Shaping a helical minibinder to a PaaI family thioesterase

A phenylalanine sits on a strand of this protein, offering its flat ring to a binder, with a glycine-rich loop and a pair of arginines nearby. The protein is a PaaI family thioesterase from Microvirga, possibly just one domain of it, and the binder is a helical design of 83 residues. All structures here are computed, and every effect on binding comes from a calculation on the interface rather than an experiment.

Target sequence: MSETLINNPFIDLLGVQIEHWDDGYVRARLNLQADHQNRSGVVHGGILTTLLDHVGSFSGLYCTTPGHARFCVTLSLTCNFVGQSKSGSIVAAGRRTAGGRNIYFAQSGILDLAGSVLATGTSVHRYRKGSENPQGVPVNLSDPTLSS

Starting binder: SNISLDDKIYADKVAKWVREQIAQGNYGQIESAIEGVAEDAPEDKDKTLLVLKKMLKVLKKAGDKNSKKLAKKVEKFIKEIEQ

Predicted complex (target, then binder):
Amino acid sequence: MSETLINNPFIDLLGVQIEHWDDGYVRARLNLQADHQNRSGVVHGGILTTLLDHVGSFSGLYCTTPGHARFCVTLSLTCNFVGQSKSGSIVAAGRRTAGGRNIYFAQSGILDLAGSVLATGTSVHRYRKGSENPQGVPVNLSDPTLSS
Amino acid sequence: SNISLDDKIYADKVAKWVREQIAQGNYGQIESAIEGVAEDAPEDKDKTLLVLKKMLKVLKKAGDKNSKKLAKKVEKFIKEIEQ
């Protein structure tokens, strides 16, 4: 959908789909594939970490201004891995819980479709220049994603 | 401007977070947060000072070399904002 027009190549590669996005809240889904699993058929911890960072950060990045987006850097992410899932879909949600103009806190969680918690996260983010404003900054879709 | 309950909650969350980062040796992240908080001063001087003073208290209490260095940075911002 319109969120997929924002350049998120790593998230797009994993197959993460935003289902709902509002000011201070985001929910995303990942339909589990073999590529997401370790040798035991369990969702890889790195996938769970990526989802927690994604929904944590996006809980503060809501922007409805056409052609604009908001960007941040993650200053910290603390994860607790409390459950396992081997198949089906998992749902991640992030909520902004506190903040100033340039710093915000987020809480996140990942559940399977039965409602069991797989992981939780707490994170702190700093807006990049201009993204502290809800209108965000202009996005040029032809710009390459900065890589290492 | 006036300090709200939400402002006090935010300041306390920042202070707790700073303690956690010190325990993990994450001084670069603390420095980035100090800068981010200080950038709010033109918009809300009282809130910015509240948060910076809470960060300062944690850094001084920790007392290690890196925390003391960051405490001096925070003190410099506070002085500049209060002028």
């Amino acid at each position: 959908m319109s969120e997929t027009l924002i350049n998120n190549p790593f998230i797009d590669l994993l197959g993460v789909q935003i289902e709902h996005w509002d000011d201070g809240y985001v929910r995303a889904r990942l339909n589990l594939q073999a590529d997401h699993q370790n040798r035991s058929g369990v969702v890889h911890g790195g996938i769970l970490t990526t989802l927690l960072d994604h929904v944590g950060s996006f809980s503060g990045l809501y922007c409805t201004t056409p052609g604009h987006a908001r960007f941040c850097v993650t200053l910290s992410l603390t994860c607790n891995f409390v459950g396992q899932s081997k198949s089906g879909s998992i749902v991640a949600a992030g909520r902004r819980t506190a903040g100033g103009r340039n710093i915000y806190f987020a809480q996140s969680g990942i559940l399977d479709l039965a409602g069991s918690v797989l992981a939780t996260g707490t994170s702190v983010h700093r807006y990049r220049k201009g993204s502290e404003n809800p209108q965000g900054v202009p996005v040029n879709l032809s710009d390459p994603t900065l890589s290492s | 401007s006036n300090i709200s309950l939400d402002d006090k909650i935010y300041a306390d969350k920042v202070a707790k977070w700073v303690r956690e980062q010190i325990a993990q040796g994450n001084y670069g992240q603390i420095e980035s947060a100090i800068e981010g908080v200080a950038e709010d001063a033109p918009e809300d001087k009282d809130k910015t000072l509240l948060v910076l003073k809470k960060m300062l208290k944690v850094l001084k209490k920790a007392g290690d070399k890196n925390s003391k260095k960051l405490a001096k940075k925070v003190e410099k911002f506070i002085k500049e904002i209060e002028q």

The phenylalanine is the target's F105. In the starting model, binder helix 1 gathers Y10, K13 and V14 around it, along with W17, which also lies against the target's L75 and V124 and hydrogen bonds to S76. Helix 2 is more polar: S32, E35 and E39 engage the target's R126, while D40 and E43 meet the loop at R101.

A script picks the mutations, all in the binder. Each candidate is built on the running best and compared with it, beginning with the starting design.

1. Q29W with K47Q is expected to hurt binding badly. Q29, on helix 2, had rested against the target's L75, and K47, on helix 3, had grazed G99 and G100. The candidate has no reliable predicted placement, so its new contacts are unknown. Tryptophan may be too bulky here, but the lost positive charge could also matter.

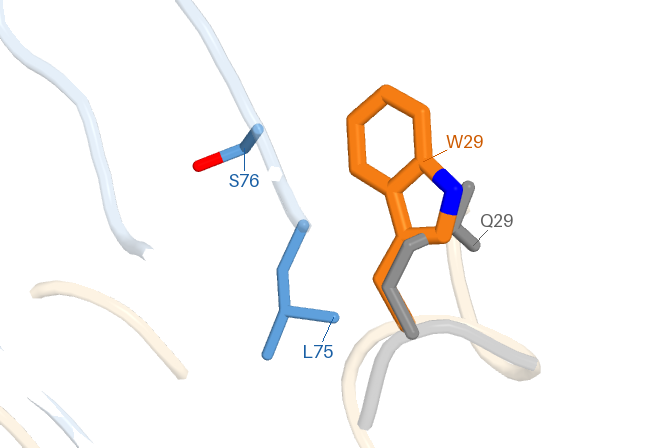
Q29W beside the target's L75 and S76, with the old side chain in gray, the new one in orange and target residues in blue. Each close-up shows one of several predicted models, with close polar atoms joined by dashes; the text counts only contacts that most of the models share.

2. Q29H and E35L together are also expected to hurt a great deal. H29 keeps the contact with the target's L75 and adds a hydrogen bond to its backbone. On the same helix, however, E35's salt bridge to the target's R126 gives way to a glancing touch from leucine. That lost charge pair is the likelier cause.

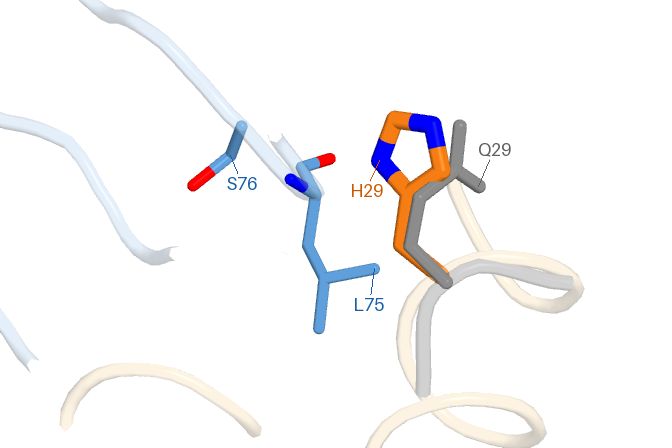
Q29H next to the target's L75 and S76.

3. For K13R, D40N and E43Q, the prediction is that they hurt heavily. K13 had lain across the target's A98 and F105, D40 had hydrogen bonded to R101 and N102, and E43 had leaned on R101. No trustworthy pose emerges. The swaps look mild, but they strip negative charge from beside an arginine, which may explain the loss.

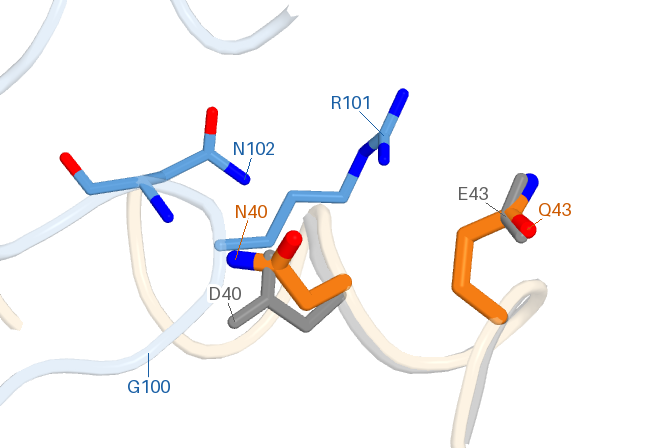
D40N and E43Q, overlaid on the earlier design's pose, near the target's G100, R101 and N102.

4. K13V, A33V and V37I are expected to hurt considerably. V13 still meets the target's A98 and F105, I37 only brushes I103 as valine did, and V33 now presses on V124. Meanwhile W17 and Q29 lose the target's L75, and S32 loses its backbone hydrogen bond to R126. Extra bulk on helix 2 may be propping the binder away from the surface.

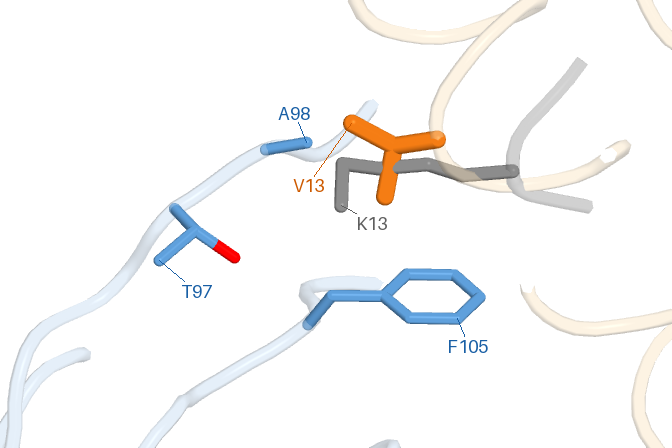
K13V with the target's T97, A98 and F105.

5. The pair V14I and S32W is expected to hurt. I14, on helix 1, stays against the target's F105. W32, on helix 2, reaches L75 and keeps the backbone hydrogen bond to R126, but gives up the one made by serine's side chain. The new nonpolar contact may not repay that loss, though the branched isoleucine could share the blame.

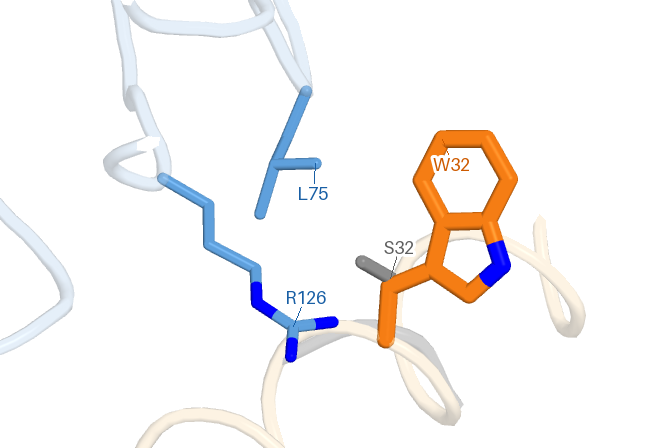
S32W between the target's L75 and R126.

6. L5K with Q29V is expected to help, and this candidate becomes the running best. Position 5, on helix 1, has no lasting contact with the target in either form. V29 sits against the target's L75, as glutamine did. A compact nonpolar group is a reasonable partner for leucine, but the contacts do not reveal which mutation brings the gain.

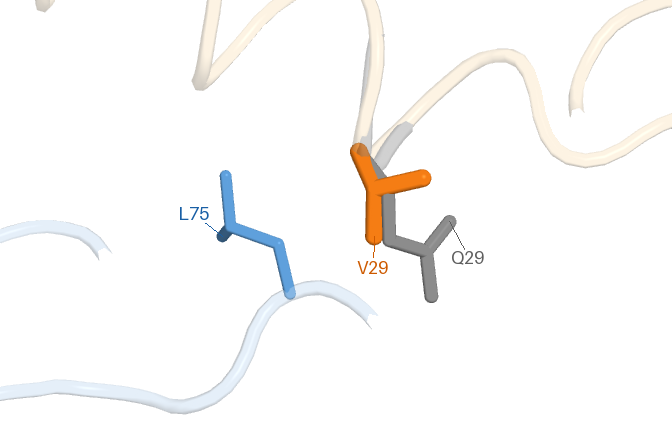
Q29V against the target's L75.

7. Y10E, K13I and V14W, all on helix 1, are expected to hurt severely. Each original residue touched the target's F105, and Y10 also covered G99 and G100. The model cannot place the new binder with confidence. A carboxylate substituting for a ring, or a tryptophan squeezed into a valine's space, could each disrupt this cluster.

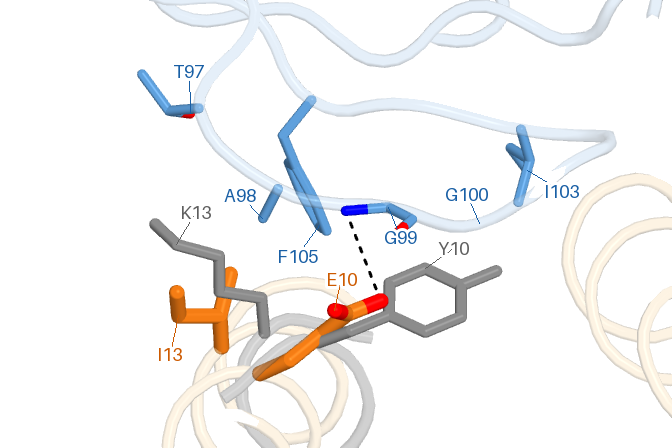
Y10E and K13I near the target's A98, G99, G100, I103 and F105.

8. With V37T and E43S, both on helix 2, the expected effect is to hurt binding. T37 skims the target's I103 much as valine did, while the short S43 hardly reaches R101. Y10 gains a contact with the target's A98 and a hydrogen bond to the G100 backbone, yet these do not compensate. Leaving R101 less covered is a plausible cost.

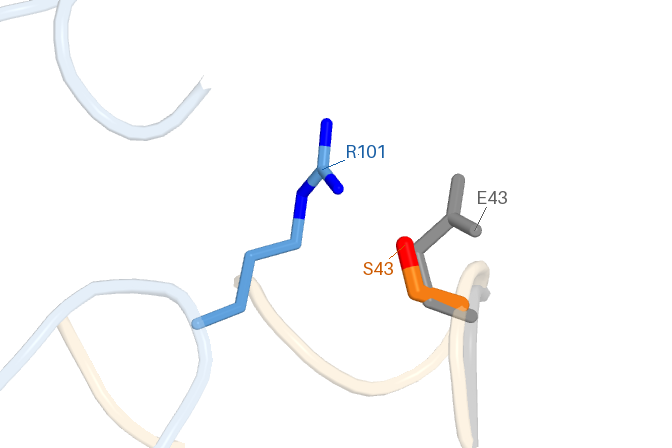
E43S beside the target's R101.

9. K13R, A33D and E39R are expected to hurt greatly. With no dependable pose, only the old contacts offer clues. E39 had formed a salt bridge with the target's R126, which an arginine would tend to repel. A33 had been close to the target's L75 and I103, poor company for an aspartate. The part played by R13, where lysine met A98 and F105, is unresolved.

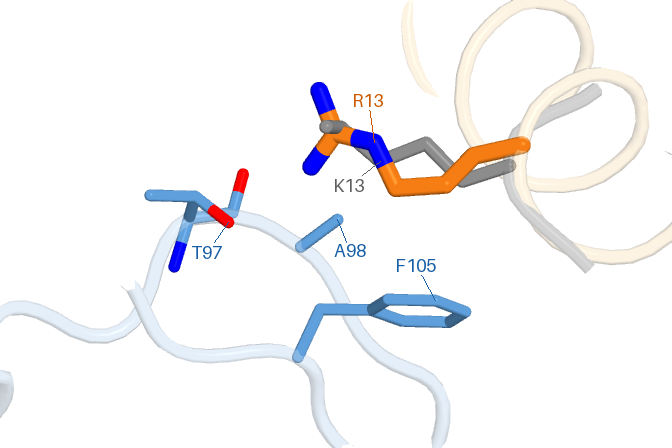
K13R, overlaid on the earlier design's pose, with the target's T97, A98 and F105.

10. Y10A alone is expected to hurt badly. The tyrosine had spanned the target's G99, G100 and F105, and without it the binder finds no convincing placement. Glycines leave their backbone exposed, making a good bed for a flat ring that a methyl group cannot fill. As a lone mutation, this is direct evidence that the predicted interface depends on Y10.

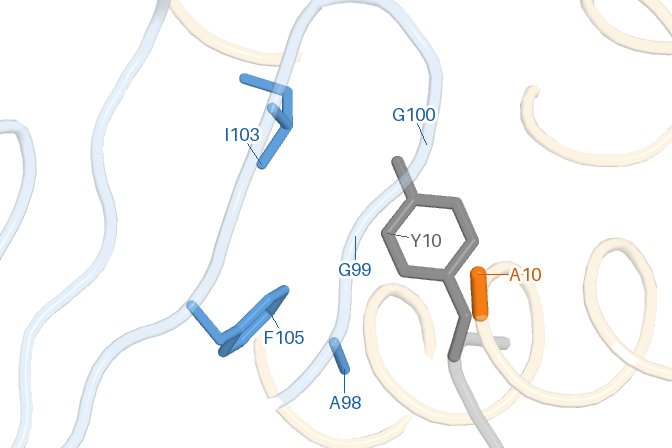
Y10A with the target's A98, G99, G100, I103 and F105.

11. The helix 2 trio E35K, E39S and D40E is expected to hurt by a wide margin. Neither K35 nor S39 holds on to the target's R126, and the pose shifts. E40 hydrogen bonds to the target's backbone from R101 to I103, and W17 and Q21 pick up T122. But Y10 and K13 leave F105, and W17 leaves L75, suggesting that the salt bridges help keep even helix 1 in place.

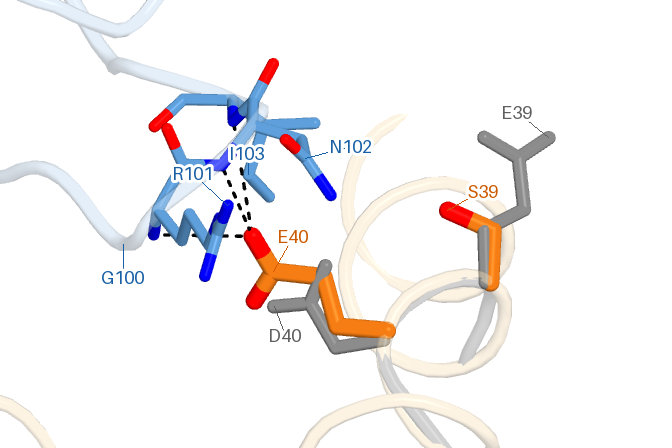
D40E and E39S, with the old binder overlaid on the new pose, near the target's R101, N102 and I103.

12. Y10M, V14P and E35K are expected to hurt substantially, and no credible pose results. Each has a possible cost. Methionine removes the ring from the target's glycine loop, proline is apt to distort helix 1 where it meets F105, and lysine puts a positive charge where E35 paired with R126.

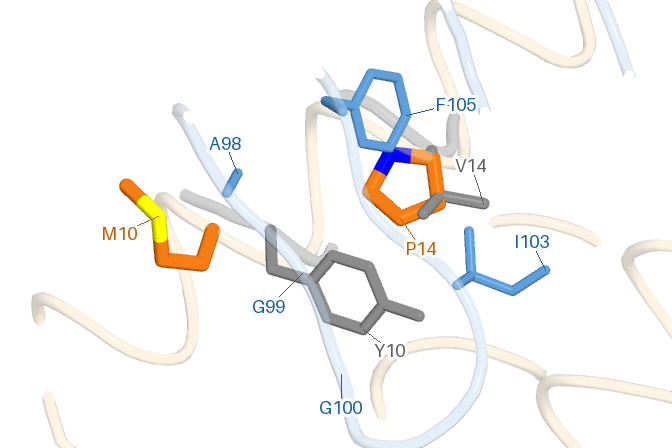
Y10M and V14P, overlaid on the earlier design's pose, near the target's G99, G100 and F105.

13. On its own, E43Y is expected to help, and it joins the running best. Like the glutamate before it, Y43 lies against the target's R101. An aromatic ring can stack on arginine's flat, positive tip or cover its carbon stem. Broad contact thus seems to count for more than negative charge here, which fits the poorer showing of the candidate carrying serine.

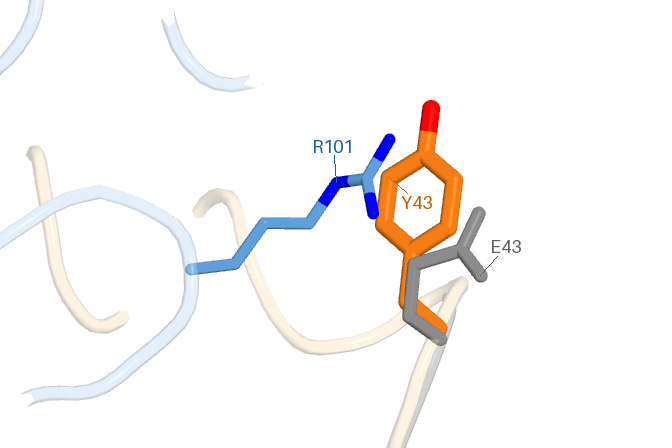
E43Y alongside the target's R101.

14. V14L, K47R and V51A are expected to help, and all three are carried forward. L14 keeps the contact with the target's F105, and leucine suits a helix better than valine. On helix 3, R47 settles against the target's G100, which lysine only grazed, while position 51 stays out of contact. D40 loses its hydrogen bonds to R101 and N102, so those appear dispensable. No single mutation can be credited.

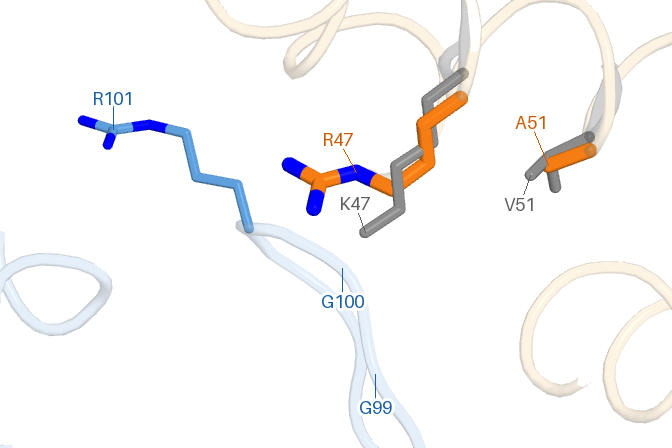
K47R and V51A, shown with the target's G99, G100 and R101.

15. S32H is expected to make little difference, so serine stays. H32 preserves the backbone and side-chain hydrogen bonds to the target's R126 and adds contact with L75. Alongside the tryptophan candidate, this suggests that bonding to R126 matters more here than reaching the leucine.

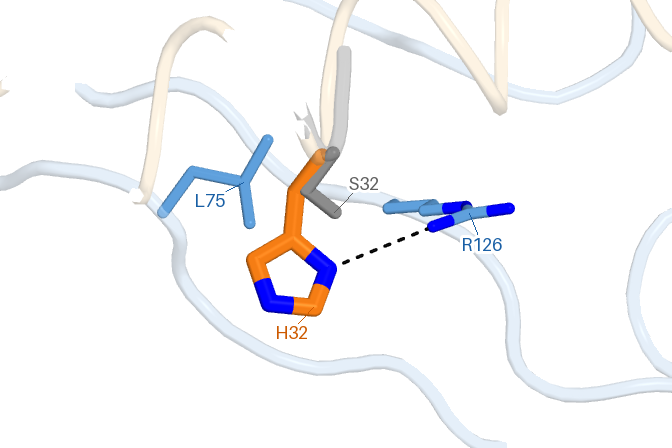
S32H between the target's L75 and R126.

16. V29E is expected to leave binding about where it was, and the running best keeps valine. E29 still rests on the target's L75, presumably through the carbons of its side chain. The position evidently need not be hydrophobic, a reason for caution in attributing the gain of candidate 6 to valine's nonpolar character.

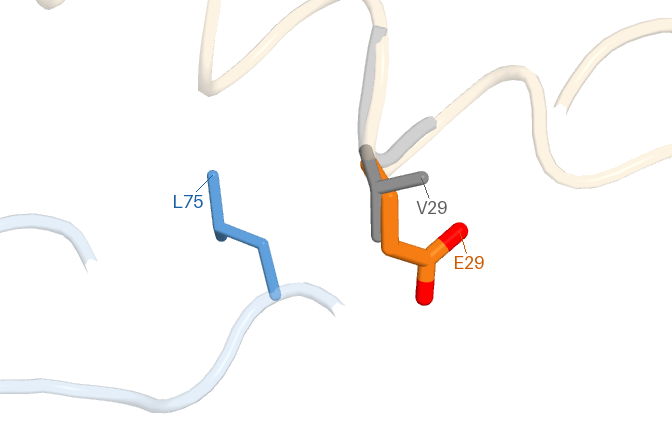
V29E against the target's L75.

17. E39D with D40N, on helix 2, is expected to hurt sharply. D39 still forms a salt bridge with the target's R126, and N40 still touches R101. Elsewhere Y10 loses the target's I103, and R47 trades its contact with G100 for a hydrogen bond to the G99 backbone. These small changes hardly explain so large a drop, though shorter reach at 39 or lost charge at 40 may contribute.

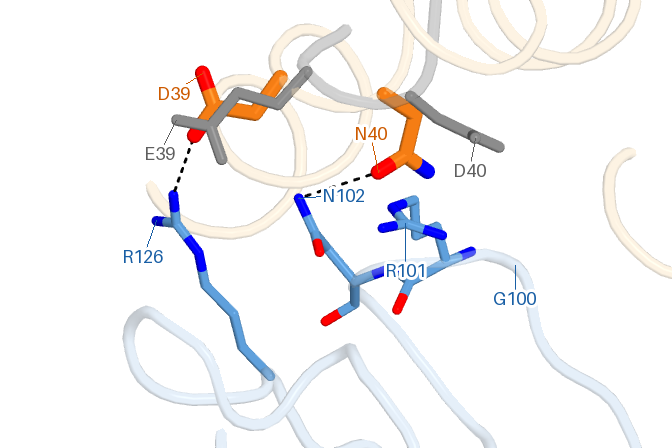
D40N and E39D near the target's R101, N102 and R126.

18. Y10H, G36S and D40Q are expected to hurt heavily, leaving the binder's placement uncertain. Histidine is smaller and more polar than the tyrosine that covered the target's G99, G100, I103 and F105. G36, on helix 2, had approached closely enough for a backbone hydrogen bond to N102, so even serine might crowd it. Glutamine also removes D40's charge beside R101.

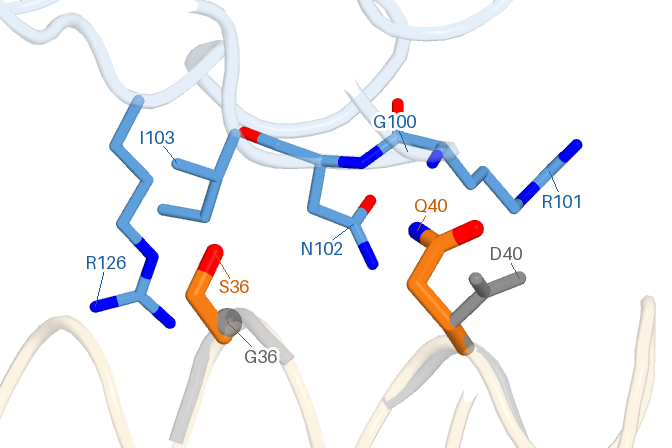
G36S and D40Q, overlaid on the earlier design's pose, near the target's R101, N102, I103 and R126.

19. E35Y with R47D is expected to hurt a great deal. The binder adopts a different pose, with Y35 brushing the target's F81 and D47 just reaching N38 and H44. E35's salt bridge to R126 and R47's contact with G100 are gone, and either loss could have unseated the original arrangement.

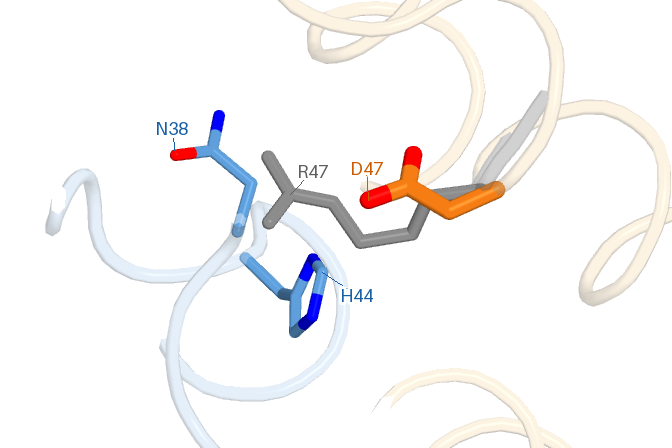
R47D, with the old binder overlaid on the new pose, near the target's N38 and H44.

The best design overall is candidate 14, carrying L5K, V14L, Q29V, E43Y, K47R and V51A. Its interface is confidently modelled, and its predicted binding is far better than that of the start.

Final binder: SNISKDDKIYADKLAKWVREQIAQGNYGVIESAIEGVAEDAPYDKDRTLLALKKMLKVLKKAGDKNSKKLAKKVEKFIKEIEQ

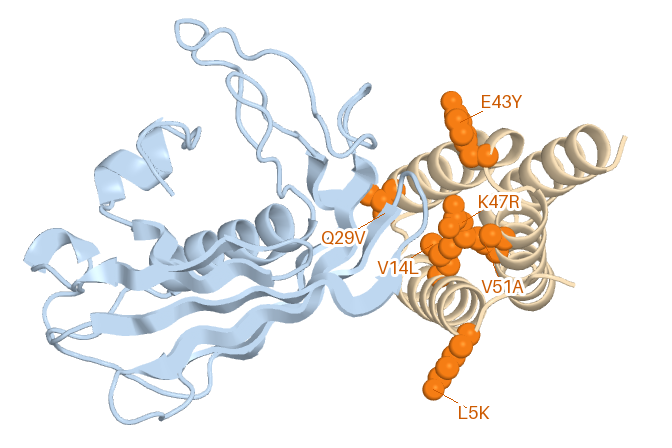
The whole final complex, with the target in pale blue, the binder in pale orange and side chains that differ from the start as orange spheres.

For this target, the predictions favor a largely nonpolar cluster around F105. Binder Y10 has the clearest support, laying a broad ring over the target's G99, G100, I103 and F105. The long side chain of K13 and a medium aliphatic residue such as L14 sit beside it. W17 links F105 to L75, S76 and V124, though it is never mutated and its importance is inferred from contacts.

At the target's R126, the predictions favor glutamates at binder positions 35 and 39 and a hydrogen-bonding serine or histidine at 32. Along the target's loop, they favor aspartate at 40 and tyrosine at 43 against R101, with arginine at 47 over G100. Position 29 accepts either valine or glutamate next to L75.

The predictions argue against shrinking Y10, removing or reversing the charges facing R126, replacing D40, or adding bulk at 33 and 36. Apart from Y10, these warnings come from combined mutations, so they are less certain for any one position.